Designing a minibinder against a Rib/alpha-like domain

A proline sat on one strand of the target, its ring offering a small nonpolar surface between a glutamate and a lysine. The target was a Rib/alpha-like domain-containing protein from Lactobacillales, and the binder was a helical miniprotein of 72 residues. All structures and binding outcomes here were computed, and none was measured in a laboratory.

Target sequence: ETPDPKKSIGNVGDLPEGTKFEFKTPVDTTTPGDKDATVVVTYPDGSKDEVPVKVTVTDPRTDADKNTPTPKEQTVNVGETPDPKKSIGNVGDLPEGTKFEFKTPVDTTTPGDKDATVVVTYPDGSKDEVPVKVTVTDPRTDADKNTPTPKEQTVNVGETPDPKKSIGNVGDLPEGTKFE

Starting binder: SEEEREKEDASILRNIELYRKASKMIKTKEKAERLYKAFVEEFGEKGERNKEIREKFLEVKKEIEERIKELQ

That proline was the target's P131. The binder's first helix lay across it and the neighbouring target loop around P71 and E73, while its second helix met the target from R61 to T68. Each step made changes to the current lead, meaning the best binder up to that point.

Step 1 combined S11D, Y19I, K31R and A38V. S11 had hydrogen-bonded to target E73, Y19 had rested on target T70 and P71, and A38 had grazed T70. K31 had paired with target D128 and bonded to the backbone of A64 and N67. Honestly, the mutant looked like a large step backward in the prediction. It had no reliable placement on the target, and no single change could be blamed.

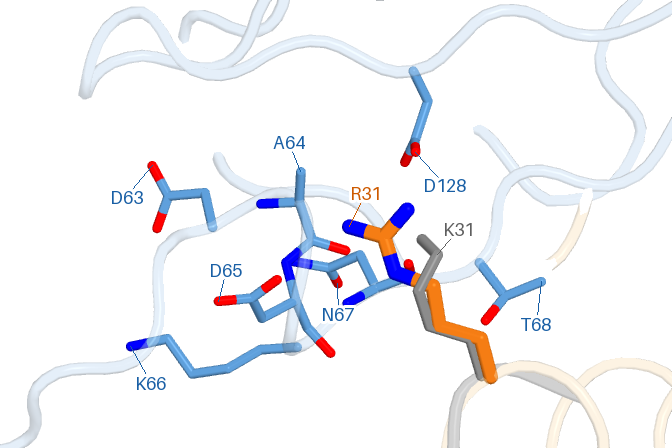
K31R is laid onto the earlier pose near target A64, N67 and D128, with the old side chain gray, the new one orange and the target's residues blue. Here and below, any dashes link polar atoms that lie close in one sampled model; some don't hold up in repeat predictions, and the text doesn't count them.

Step 2 made only L35V, at a second-helix leucine that leaned on target T68. What L35V did, basically, was reduce predicted binding sharply. No dependable complex emerged. Valine is shorter and less comfortable in a helix, so it may have fallen short of the threonine or unsettled the binder.

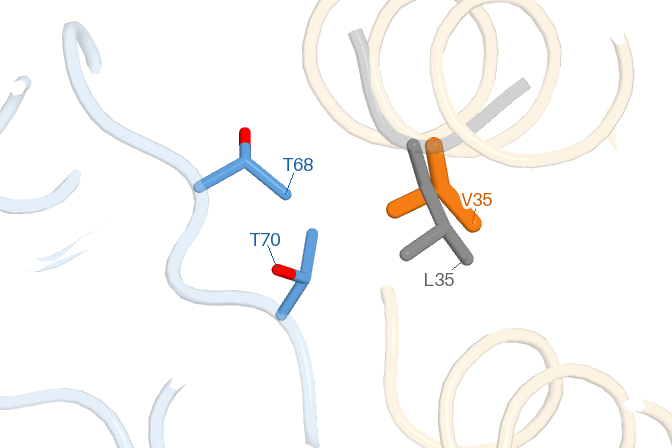
L35V is shown with target T68 and T70.

Step 3 tried R14N, L18M, A22M and K31N. R14 had formed a salt bridge with target E73, and K31 another with target D128. L18 had touched target P71, V132 and K133, and A22 the target's P71 and P131. These changes were expected to lower affinity. The binder's position became uncertain, and losing the salt bridges was one plausible cause.

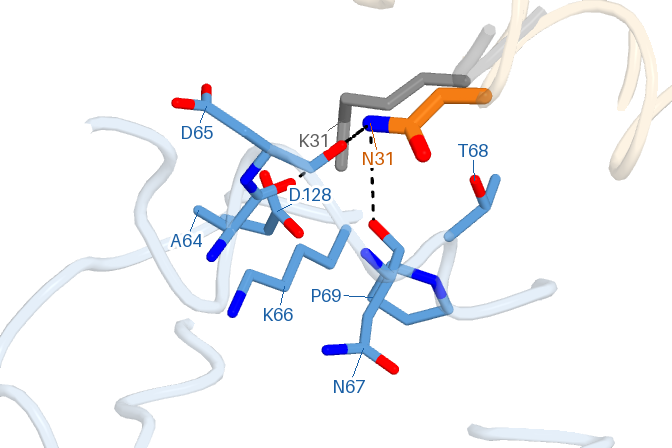
K31N is shown with target A64, N67, T68 and D128.

Step 4 brought together L18I, K31R, R34L and A38I. Alongside the contacts of L18, K31 and A38 already described, R34 had hydrogen-bonded to the target backbone at D65 and K66. Per the model, binding moved far downward relative to the current lead, and no clear docking remained. A leucine side chain cannot donate hydrogen bonds, which may have been part of the cost.

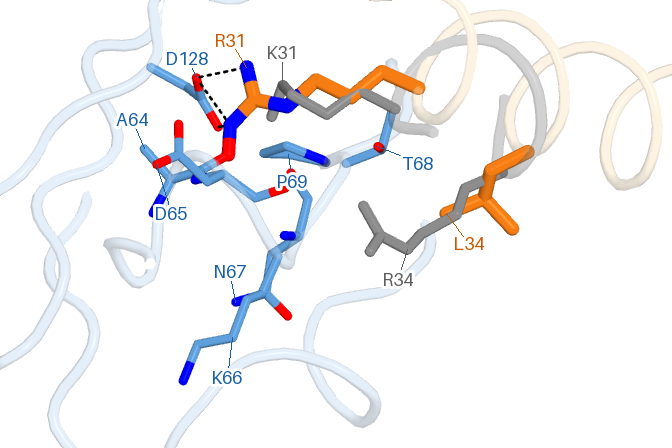
K31R and R34L are shown with target D65, K66, N67 and D128.

Step 5 applied R14Q, L18F and K21E. These first-helix residues had met the target at E73, around V132 and at P131, respectively. Grafting the changes onto the current lead greatly loosened its modelled grip. Without a trustworthy structure the reasons were conjectural: phenylalanine may have been too bulky, and the loss of positive charge may have suited the nearby target acids poorly.

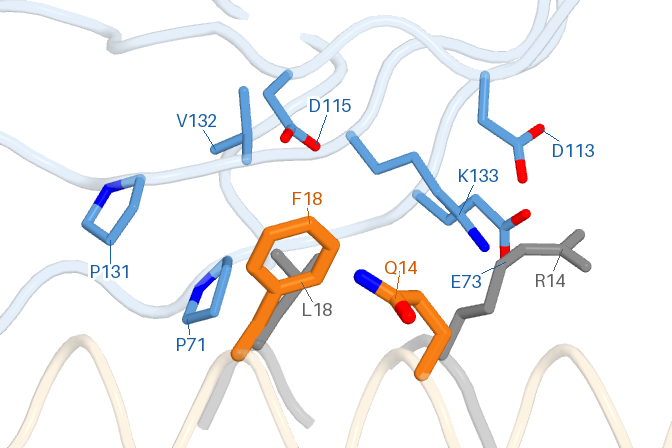
L18F and R14Q are shown with target P71, E73, V132 and K133.

Step 6 made the single change A22W, where the alanine's methyl group had touched target P71 and P131. Under A22W, computed affinity moved upward, and this variant became the current lead. The tryptophan lay along the target strand from D128 to P131 and hydrogen-bonded to the backbone of target P69, while binder K31 gained packing against target T68. An indole offers a broad face and an NH donor, which probably let one side chain engage both strand and loop.

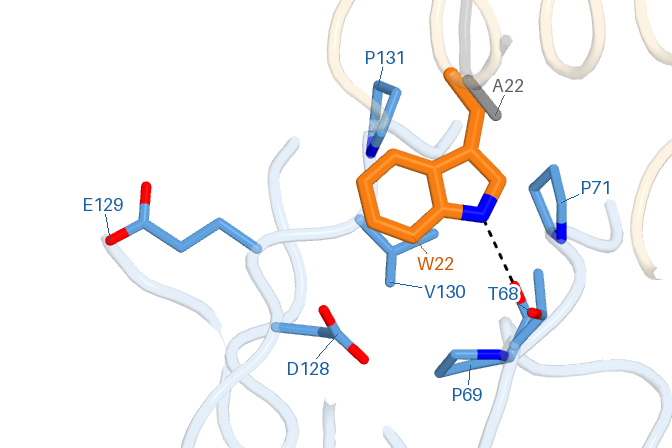
A22W is shown with target P69, P71 and D128 through P131.

Step 7 introduced N15H, Y19N and K21R. N15 had bonded to the backbone of target E73, Y19 had covered target T70 and P71, and K21 had lain against target P131. Frankly, the modelled mutant looked like a major setback, with no settled binding position. Asparagine could hardly replace an aromatic ring against proline, although that change was not tested alone.

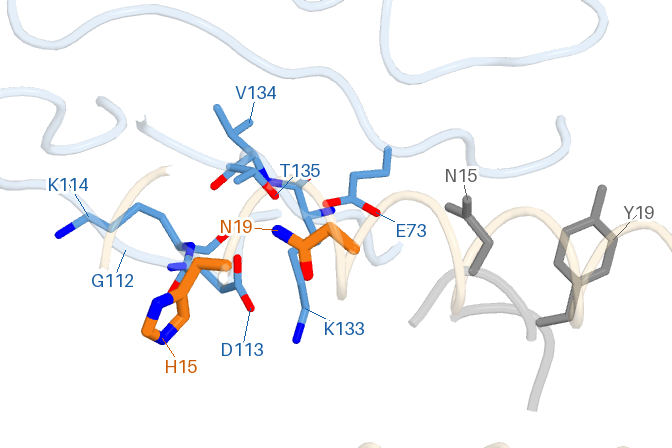
Y19N and N15H are laid onto the earlier pose, with target E73, D113 and K133.

Step 8 combined Y19F, W22A, K24S and R34K. Y19 and W22 had covered the target's loop and strand, R34 had bonded to target D65, K66 and T68, and K24 had made no lasting contact. What the set did, in essence, was cut predicted binding severely. No reliable complex was found. Since the starting binder had docked with alanine at 22, the other changes probably added to the loss.

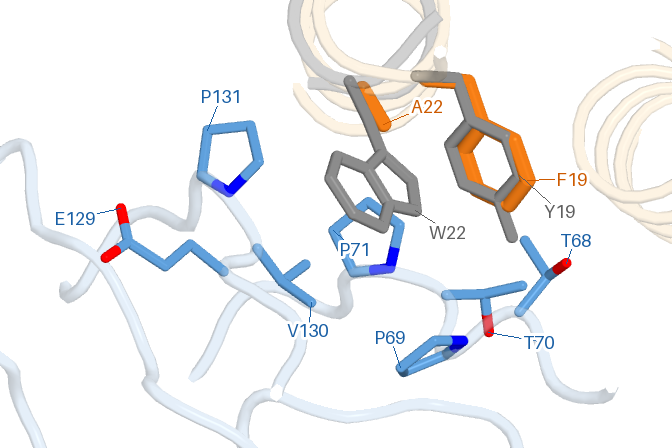
W22A and Y19F are shown with target P69, T70, P71 and P131.

Step 9 tried S11H, E17D, K21R and M25I. S11 had bonded to target E73, K21 and M25 had both touched target P131, and E17 had lacked a regular partner. These changes were expected to raise affinity, and all were carried forward. H11 kept the hydrogen bond and added packing on E73, which binder R14 now also pressed against. R21 and I25 stayed on P131, and R21 formed a salt bridge with target D115, despite approaching the positive target K133. D17 remained unengaged. Arginine's reach and histidine's larger surface may both have helped.

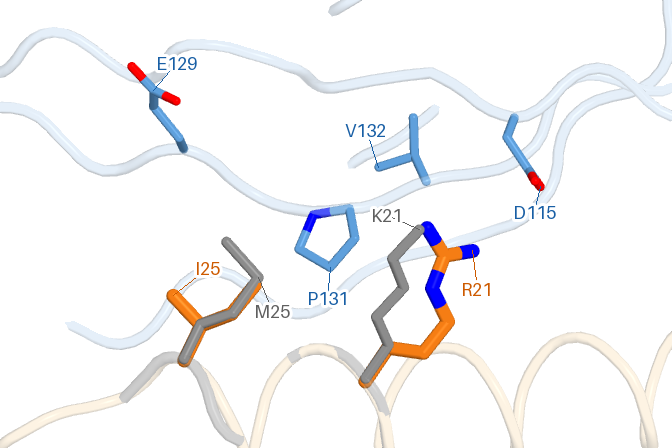
K21R and M25I are shown with target D115, E129 and P131.

Step 10 made H11S, W22S and R34K. H11 had engaged target E73, W22 the target strand and P69, and R34 the target stretch from D65 to T68. According to the model, binding moved steeply downward from the current lead. Both serines only brushed the target, and K34 retained just a bond to the backbone of target K66. Binder K31 shifted its packing from target T68 to D65. The smaller side chains apparently left too much of the site uncovered.

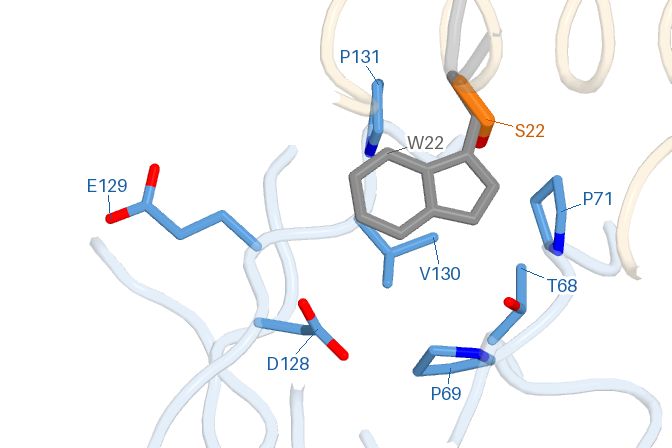
W22S is shown with target P69, P71, V130 and P131.

Step 11 introduced N15P, Y19E, I25R and E30K. N15 and Y19 had held the target loop, I25 had touched target P131, and E30 had paired with target R61. Grafting these onto the current lead weakened its predicted grip drastically, leaving no credible placement. Possible causes included a proline within the helix and new charges facing the target's nonpolar rings.

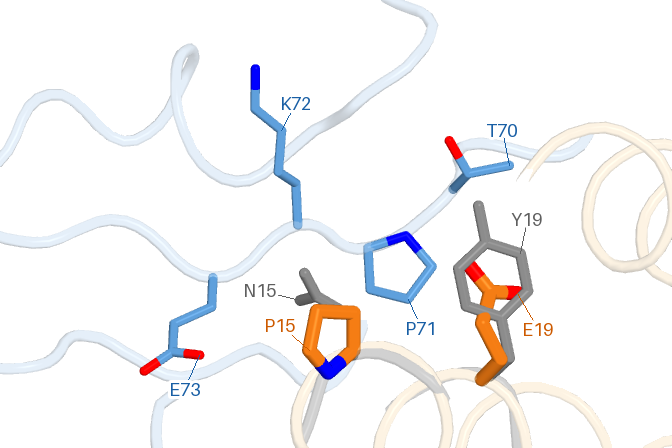
Y19E and N15P are laid onto the earlier pose, with target T70 through E73.

Step 12 applied R14N, Y19V and W22I. R14 had contacted target E73 and K133, while the two aromatic residues had spread over the target's T70, P71 and strand. Under these changes, computed affinity fell a long way, and the binding geometry was unresolved. Small branched side chains probably could not stand in for the rings, and asparagine could not keep a salt bridge.

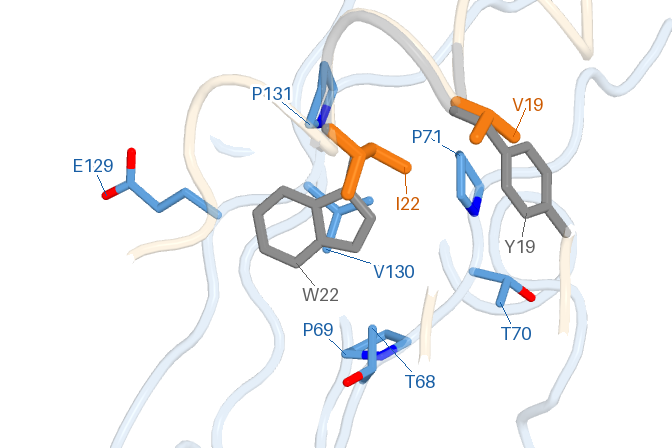
W22I and Y19V are laid onto the earlier pose, with target T70, P71 and P131.

Step 13 made K51E, at a third-helix lysine with no persistent target contact. Honestly, the mutant looked like a wash in the prediction, and it was not kept. The glutamate did not engage the target either, so the charge reversal was presumably too remote to matter.

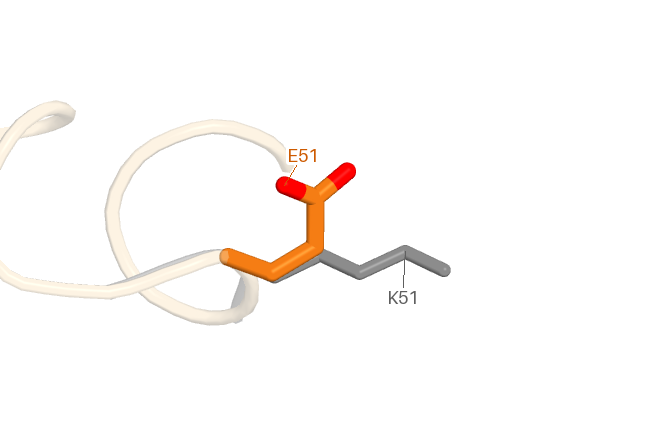
K51E is shown, with no target residue near enough to draw.

Step 14 combined E30A, E45P and K56A. Of the old residues only E30 had a steady partner, through its salt bridge to target R61. What the trio did, basically, was boost predicted binding, giving a new current lead. None of the new residues held the target, though binder L18 picked up contact with target K72. The contacts did not readily explain the gain, but the R61 bridge appeared dispensable.

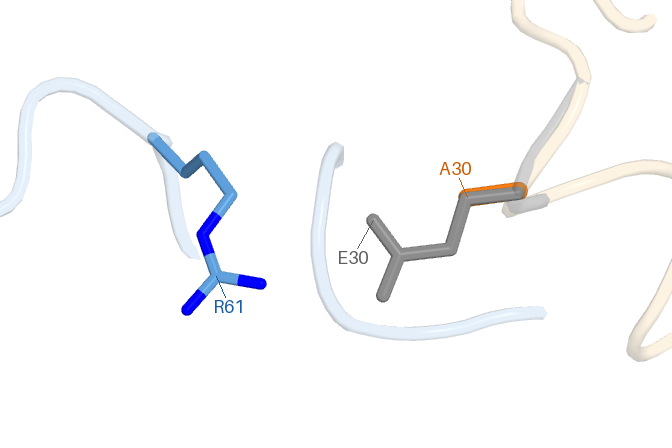
E30A is shown with target R61.

Step 15 tried K7R, R14K and A32M. R14 had lain against target E73 and K133, pairing with the glutamate, whereas K7 and A32 had no consistent target contacts. These changes were expected to raise affinity greatly, and they passed into the current lead. K14 preserved the old contacts and added a salt bridge to target D113, and binder N15 gained packing on target K72. Lysine's compact charged tip may have fitted better between the acids. R7 and M32 stayed off the interface, but indirect contributions could not be excluded.

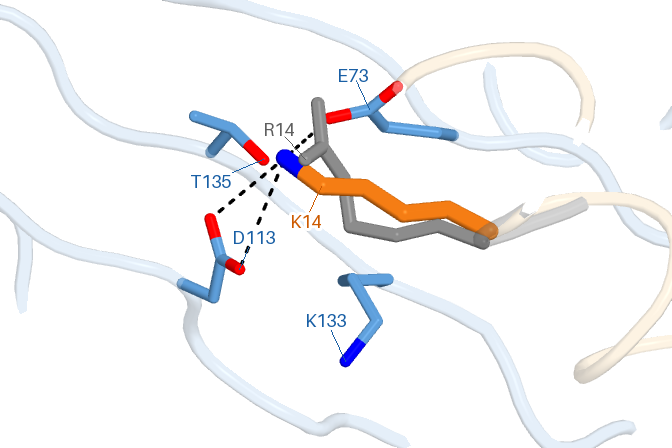
R14K is shown with target E73, D113 and K133.

Step 16 made K31I alone. The lysine had bonded to the target backbone at A64 and N67, rested on target T68 and paired with target D128. Per the model, binding dropped far below that of the current lead, and no convincing complex remained. Isoleucine has neither the reach nor the charge for those polar partners. The arginine and asparagine variants had also lost ground, albeit among other changes, which suggested a niche fitted to lysine.

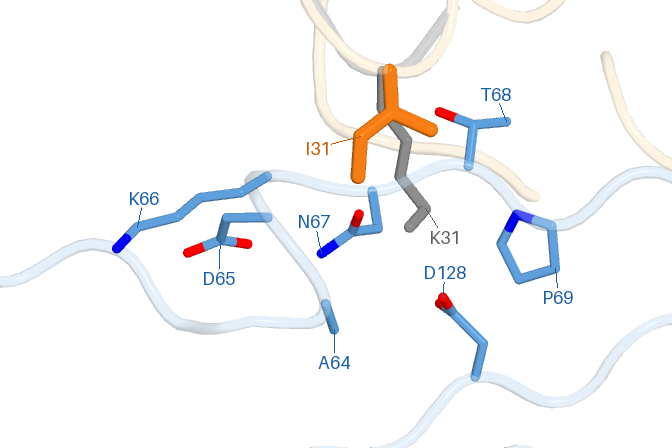
K31I is laid onto the earlier pose, with target A64, N67, T68 and D128.

Step 17 brought together R21L, W22Y and I26V. R21 had bridged to target D115, W22 had bonded to target P69 and covered P71, D128, V130 and P131, and I26, in a binder loop, had skimmed target T68. Grafting these onto the current lead loosened its computed grip markedly. Its placement was uncertain, but leucine could not keep the bridge, and tyrosine may have matched neither the indole's shape nor its donor position.

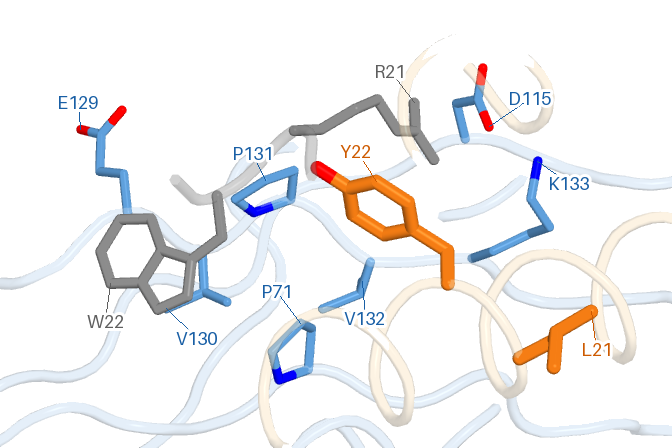
W22Y and R21L are laid onto the earlier pose, with target P71, D115, V130 and P131.

Step 18 applied K14R, L18M and Y19I. K14 had paired with target E73 and D113, L18 had nestled among target P71, K72, V132 and K133, and Y19 had covered target T70 and P71. Under these changes, predicted affinity moved sharply downward. R14 lacked the D113 bridge, I19 missed T70, and binder N15 no longer touched K72. M18 added contact with E73, and binder D17 paired with K133, but these gains apparently did not offset the losses.

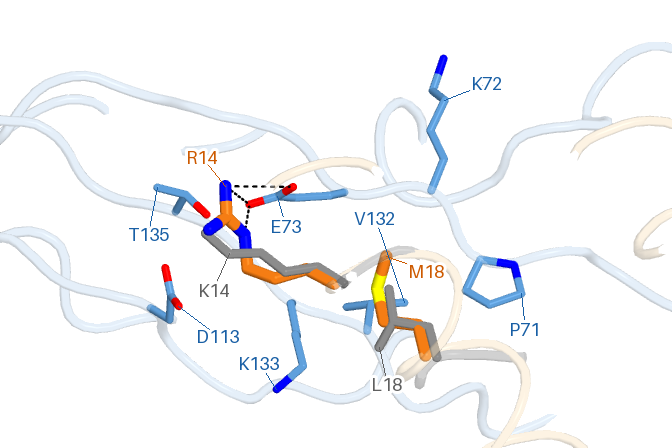
L18M and K14R are shown with target P71, E73, D113 and K133.

The best design overall was the one from step 15, predicted to bind far better than the start. It carried K7R, S11H, R14K, E17D, K21R, A22W, M25I, E30A, A32M, E45P and K56A.

Final binder: SEEEREREDAHILKNIDLYRRWSKIIKTKAKMERLYKAFVEEFGPKGERNKEIREAFLEVKKEIEERIKELQ

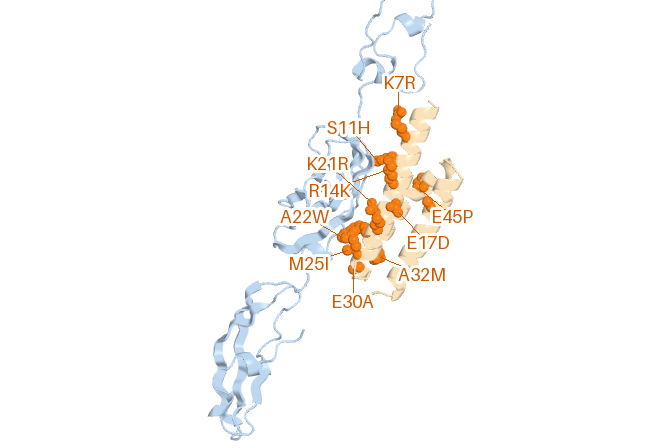
The whole final complex is shown with the target pale blue, the binder pale orange and the side chains that differ from the start as orange spheres.

Taken together, the predictions favored a binder that covered the target's P71 and P131 with nonpolar surface and met the surrounding acids and backbone with polar side chains. The clearest evidence came from single changes in the binder. These supported tryptophan at 22 to span strand and loop, lysine at 31 to reach target D128 and the nearby backbone, and leucine at 35 against target T68.

Grouped changes gave more tentative support to leucine at 18, tyrosine at 19 and isoleucine at 25 over the prolines. Around them, the favored binder had lysine at 14 between target E73 and D113, arginine at 21 toward target D115, and hydrogen bonds from histidine at 11, asparagine at 15 and arginine at 34. The predictions argued against shrinking the aromatic residues, shortening the leucine at 35 or removing the charge at 31, and, less certainly, against putting proline in the first helix or acidic side chains over the target's prolines.